# Designing a helical binder for the exodeoxyribonuclease 7 small subunit

How can a small protein cover an oily helical surface while accommodating the charges that border it? That is the problem posed by the exodeoxyribonuclease 7 small subunit of a Candidatus Acetothermia bacterium, whose helices set leucines and isoleucines among glutamates and lysines.

Target sequence: MKIDEGLKQLEEITKRLEDENIPLEEAIELFEKGITIAAAIKESLDQAKLKVKQVLEKADGTFELSDFDLSQ

The starting binder, a 90-residue design with two helices: MSEEEEEELREELEELERLQKRAQILIEIFASLMEEIKEKLEELEGSSSELGEEIEENAERFYELLSKLQERIRKRIEKVKEKLEEAEEQ

The two are predicted to dock like this:
Amino acid sequence: MKIDEGLKQLEEITKRLEDENIPLEEAIELFEKGITIAAAIKESLDQAKLKVKQVLEKADGTFELSDFDLSQ
Amino acid sequence: MSEEEEEELREELEELERLQKRAQILIEIFASLMEEIKEKLEELEGSSSELGEEIEENAERFYELLSKLQERIRKRIEKVKEKLEEAEEQ
């Protein structure tokens, strides 16, 4: 999931939850949905960190940066 | 209060207590997720960023709303228990 899309979805959920008359069961279900979106945002951040680590490991002990080609 | 009304209140109390437990689990899970998100953002972008601030702001509002939900559930449970206690005293 793209992080900016996840933040927009979280914002929409919080706007719905600001209705003080929302039934308790419906509110719980919306919070569960929001937590699923937050977990997807965390997963996206985990994947970004892994890609950076892979790049650094390839550059670690070689002059093979030309083989890596940072333009791609 | 009739027996039917008393039974309806007991059923409502059981449902409210299930919702209360679910809300408590949700707040704990959410707190853990946001801490992890904050840590990972600091690792990728340093100590602060505009994206990190936006995520934290959304998380604080979400947490505040979840805490308000817990309070609504607690107050309703309290009210239902009071009605049941009054029926037992009569």

All structures and effects here are computed by a model, not measured. Each step edits the binder and is compared with the working design, the best so far; only improvements are carried forward.

## 1. L16R and F62W

Together, L16R and F62W yield a looser predicted binder. On the second helix, F62 lies against target L10, T14, F31, G34 and I35. Tryptophan adds I13 and a hydrogen bond to T14 but gives up I35, while R16, on the first helix, settles against target L24. The larger ring may fit poorly, though either edit could be responsible.

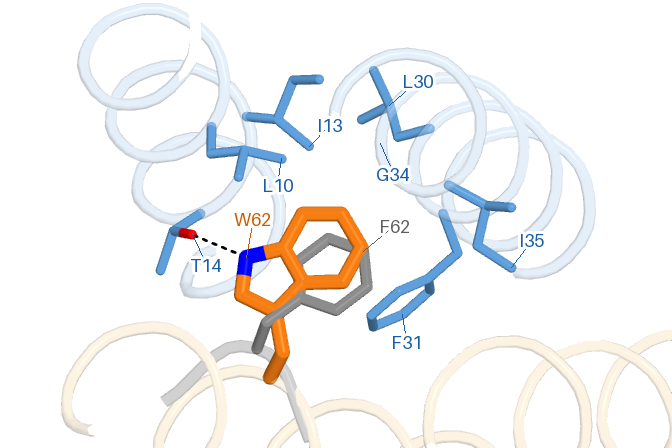
F62W near target L10, T14 and F31, with the old side chain gray, the new one orange and target residues blue. In every panel, a dashed line is a polar contact in that particular model; a bond that most other predictions lack is treated as absent in the text.

## 2. I29L

I29L renders the binder less sticky in the model. On the first helix, isoleucine grazes target I35, whereas leucine finds no lasting contact. Branching may matter here, although so faint a contact explains little.

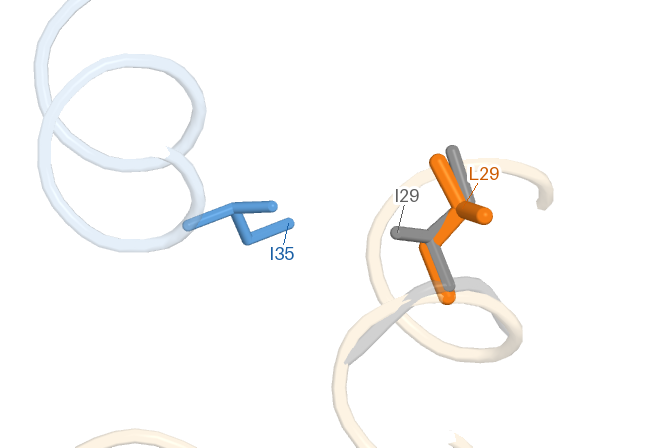
I29L beside target I35.

## 3. I29Y, L33V and L51W

Introducing I29Y, L33V and L51W lowers predicted affinity. Y29 rests on target I35, and the shorter V33 trades target A39 for A38. On the second helix, W51 extends from target I3 to L7. The added contacts do not explain the decline.

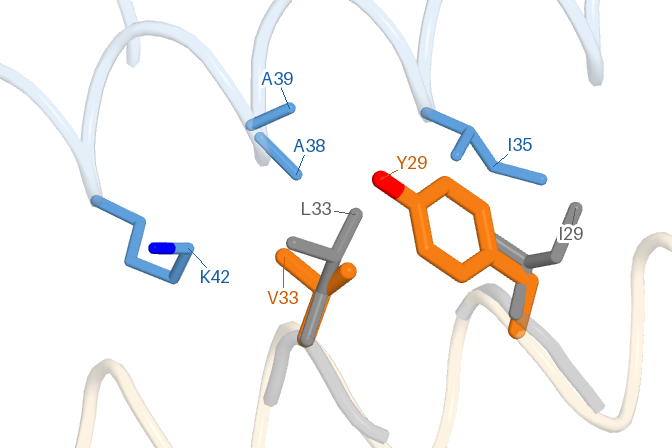
L33V and I29Y near target I35, A38 and A39.

## 4. R22F, L33M and L65M

R22F, L33M and L65M yield a far looser modelled binder. On the first helix, F22 still meets target I28 but cannot form arginine's salt bridge to target E32. M33 spreads over target I35, A38 and A39, while M65, on the second helix, loses target T14. The broken charge pair is a plausible cost, but is not isolated.

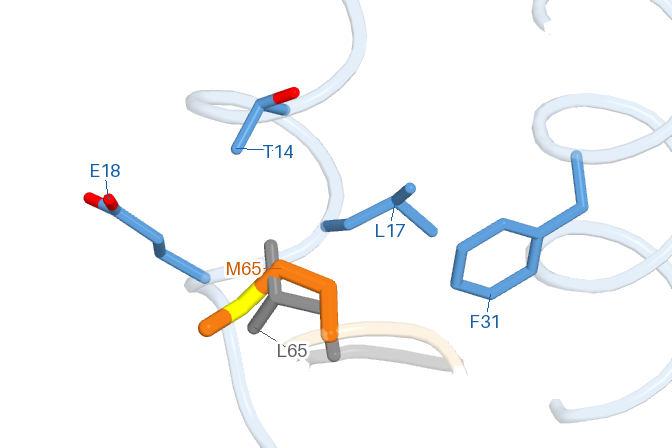
L65M among target T14, L17, E18 and F31.

## 5. E54K and R72E

E54K and R72E render the binder much less sticky in the prediction. Both reverse charges on the second helix. R72 lies against target L24 and hydrogen-bonds to the backbone of target I22; glutamate loses that bond and brings negative charge toward an acidic loop, which probably hurts. K54 also draws back from target L7.

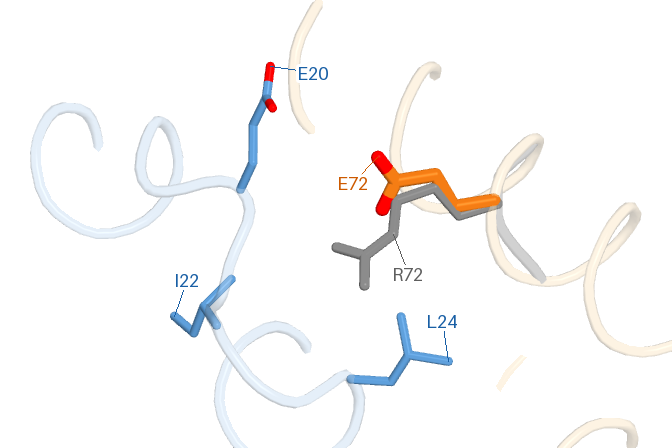
R72E near target E20, I22 and L24.

## 6. L51F and L66V

Introducing L51F and L66V sharply lowers computed affinity. F51 reaches beyond target I3 to D4 and L7. V66 still touches target F31, but binder L65 and L69 lose that ring as first-helix residues gain it. This suggests an unfavorable shift in how the helices sit.

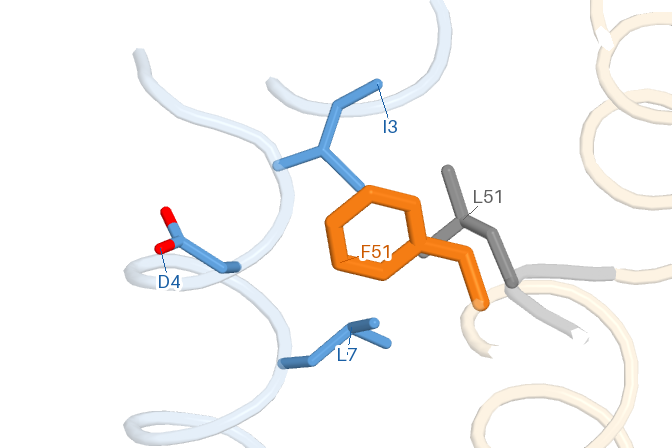
L51F beside target I3, D4 and L7.

## 7. L26G, E43L and L65A

L26G, E43L and L65A yield a tighter predicted binder, which becomes the working design. Each gives something up. G26 largely vacates target I28, E32 and I35, L43 loses the salt bridge to target K49, and A65 only skims target T14, L17 and E18.

Meanwhile, binder L19 gains target I28, and binder F30 and L33 gain target A38. Removing bulk may let the helices seat better, but no single edit can take the credit.

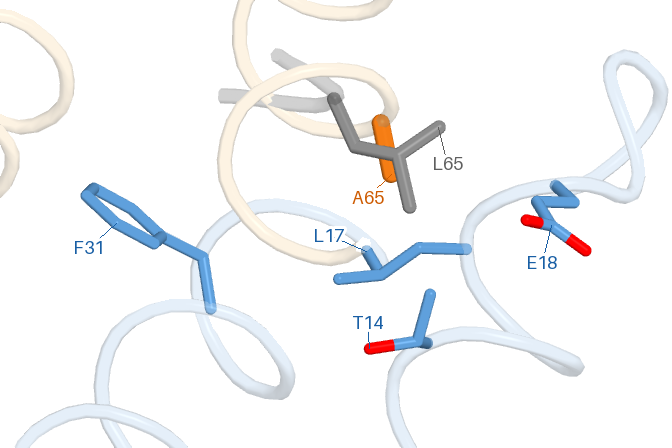
L65A near target T14, L17, E18 and F31.

## 8. K40I

K40I renders the modelled binder stickier and joins the working design. On the first helix, K40 forms a salt bridge with target D46 but also lies near the positive target K42 and K49. Isoleucine keeps contact with target L45 and D46 without any charge. Relieving repulsion while covering a leucine apparently outweighs the lost bridge.

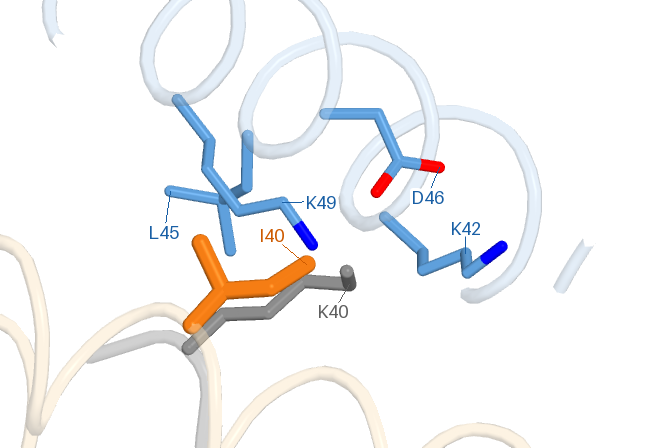
K40I among target K42, L45, D46 and K49.

## 9. L33I

Introducing L33I leaves predicted affinity about level, so the edit is set aside. Both isomers meet target A38, A39 and K42, suggesting that this shallow patch accepts either shape.

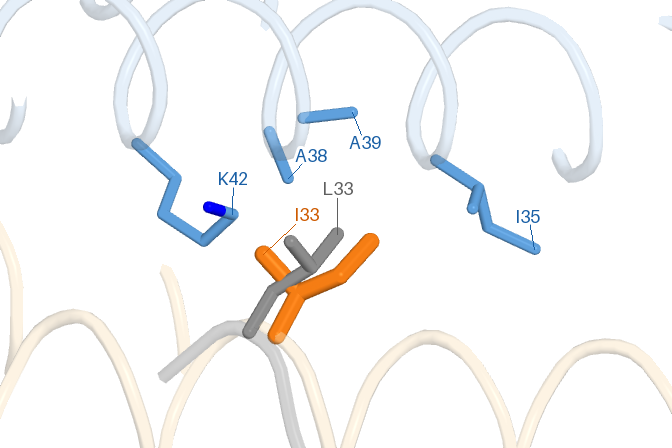
L33I against target A38, A39 and K42.

## 10. L44E and I55A

L44E and I55A yield a looser computed binder. Near the end of the first helix, L44 covers target A48 and V52, which glutamate abandons. On the second helix, A55 still touches target L7, but binder L51 loses target I3. Both edits remove nonpolar surface, a likely cost.

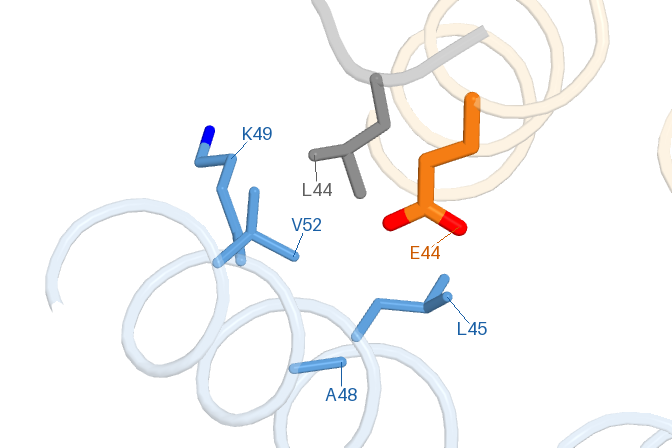
L44E near target A48, K49 and V52.

## 11. L19V, L51E and E89A

L19V, L51E and E89A render the binder far less sticky in the model. L19 spans target L24, E25 and I28, but valine reaches only I28. E51 leaves target I3, and position 89 has no stable contact before or after. Lost hydrophobic cover at both ends of the site is the probable cause.

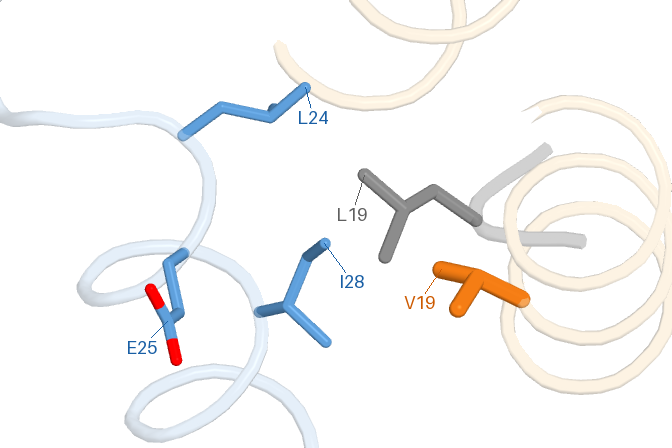
L19V near target L24, E25 and I28.

## 12. I29T and F30P

Introducing I29T and F30P greatly lowers predicted affinity. T29 withdraws from target I35, while P30 keeps I35 and exchanges target A38 for F31. Proline lacks the backbone NH needed for helical hydrogen bonding, so it may disturb the middle of the first helix.

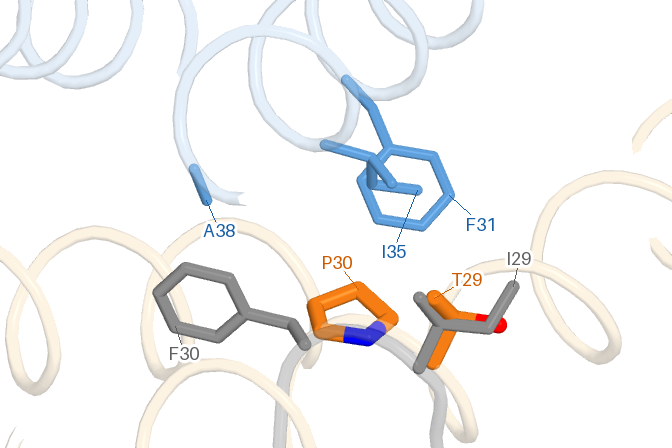
F30P and I29T near target F31, I35 and A38.

## 13. R61H and R72F

R61H and R72F yield a looser modelled binder. H61 loses arginine's salt bridges to target E11 and E18. F72 retains target L24 but cannot hydrogen-bond to the backbone of target E20 and I22. As in step 5, this acidic edge seems to suit long, positive hydrogen-bond donors.

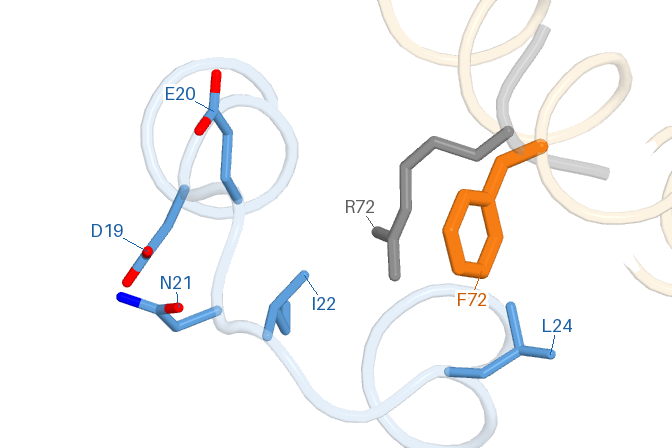
R72F beside target E20, I22 and L24.

## 14. E5R

E5R renders the binder about as sticky as before in the prediction, and is not kept. Neither residue, near the start of the first helix, holds a contact with the target, which probably explains the indifference to charge.

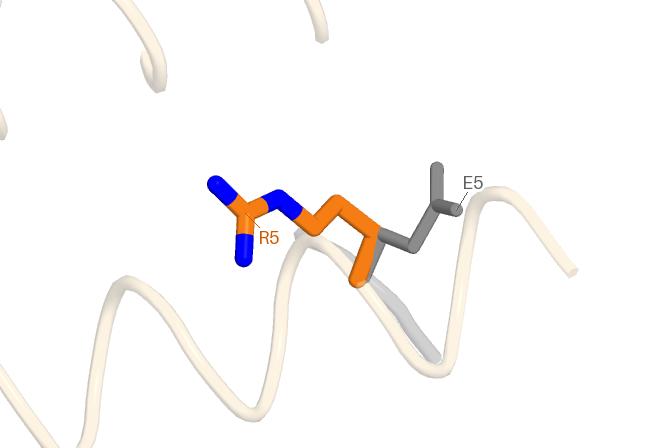
E5R, with no target residue near enough to draw.

## 15. N58F and F62H

Introducing N58F and F62H lowers computed affinity. On the second helix, position 58 moves from target L7 to L10. H62 hydrogen-bonds to target T14 but gives up phenylalanine's contacts with target L10, L17, F31 and G34. That bond seems poor compensation for uncovering a hydrophobic patch.

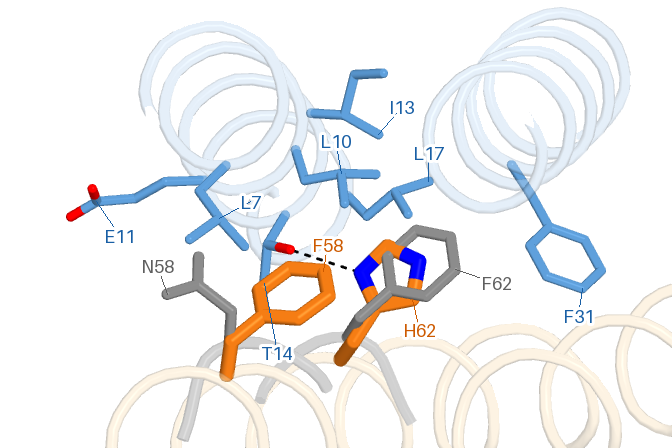
F62H and N58F near target L10, T14, L17 and F31.

## 16. L19I, L41R and I55D

L19I, L41R and I55D yield a far looser predicted binder, whose position on the target is too uncertain to assign contacts. Previously, L19 met target L24, E25 and I28, L41 met target L45, and I55 met target L7. Putting charges against those last two leucines could plausibly undo the interface.

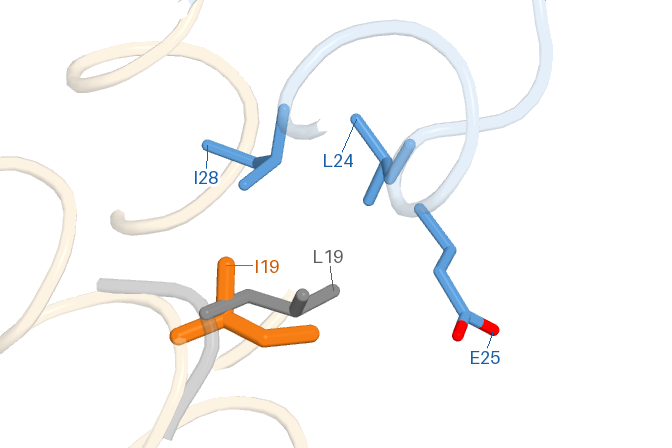
L19I, overlaid on the earlier design's pose, near target L24, E25 and I28.

## 17. L33I and F62I

L33I and F62I render the modelled binder stickier, and both enter the working design. I33 keeps target A38, A39 and K42. I62 retains target L10 and F31, gains T14, and releases L17 and G34, while binder F30 now reaches target F31.

Because L33I alone made little difference in step 9, F62I is the likely driver, possibly with help from its partner. A compact aliphatic group may fit here better than the rings tried.

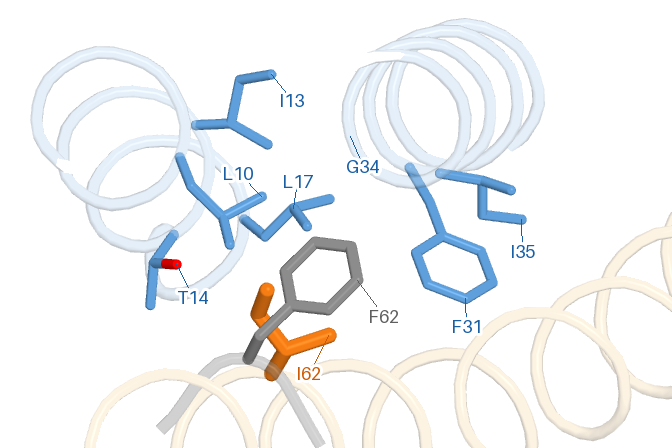
F62I among target L10, T14, L17 and F31.

## 18. N58F

Introducing N58F keeps predicted affinity roughly unchanged, so asparagine stays. Phenylalanine trades a hydrogen bond to target T14 for contact with target L7, L10 and E11, and binder R61 loses its salt bridge to E11. Gains and losses may cancel. This also points toward F62H as the liability in step 15, although the working design has since changed.

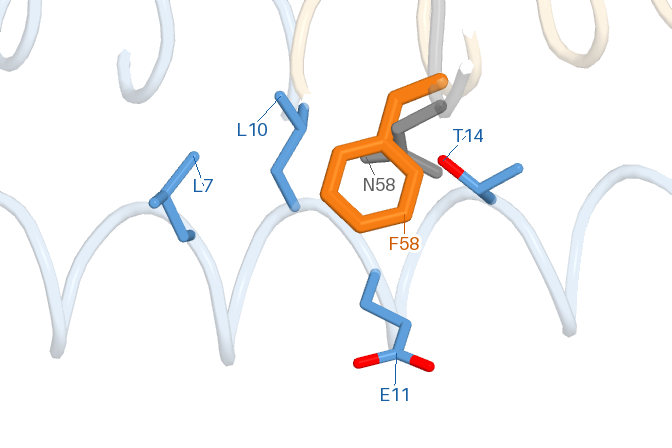
N58F near target L7, L10, E11 and T14.

## What this target wants

The best design overall comes from step 17 and carries L26G, L33I, K40I, E43L, F62I and L65A. It is predicted to bind far better than the start, with a confidently modelled interface.

Final sequence: MSEEEEEELREELEELERLQKRAQIGIEIFASIMEEIKEILELLEGSSSELGEEIEENAERIYEALSKLQERIRKRIEKVKEKLEEAEEQ

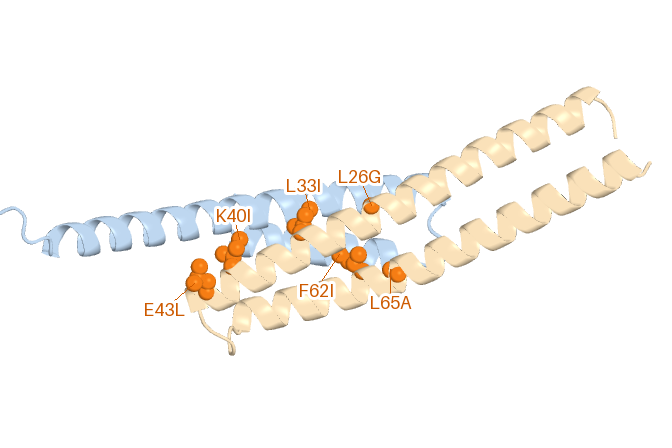
The final complex, with the target pale blue, the binder pale orange and side chains changed from the start as orange spheres.

The predictions favor a continuous hydrophobic face. On the binder's first helix, L19 covers target L24 and I28, F30 and I33 cover the patch around target I35 and A38, and I37, I40 and L41 gather around target L45. On the second, L51 and I55 meet target L7, I62 and L66 meet target F31, and L69 and I73 meet target L24.

The clearest preferences are isoleucine over lysine at binder position 40 and, less directly, isoleucine over a ring at 62. Small residues at 26 and 65 are favored as part of a group of edits. Along the border, the predictions favor keeping binder R22 for target E32, R61 for target E11 and E18, and R72 for the target's loop backbone.

They disfavor leucine at binder position 29 and, judging from combined edits, proline within a helix, charges against nonpolar patches, and loss of the border arginines. Extra contacts alone do not make a better predicted binder.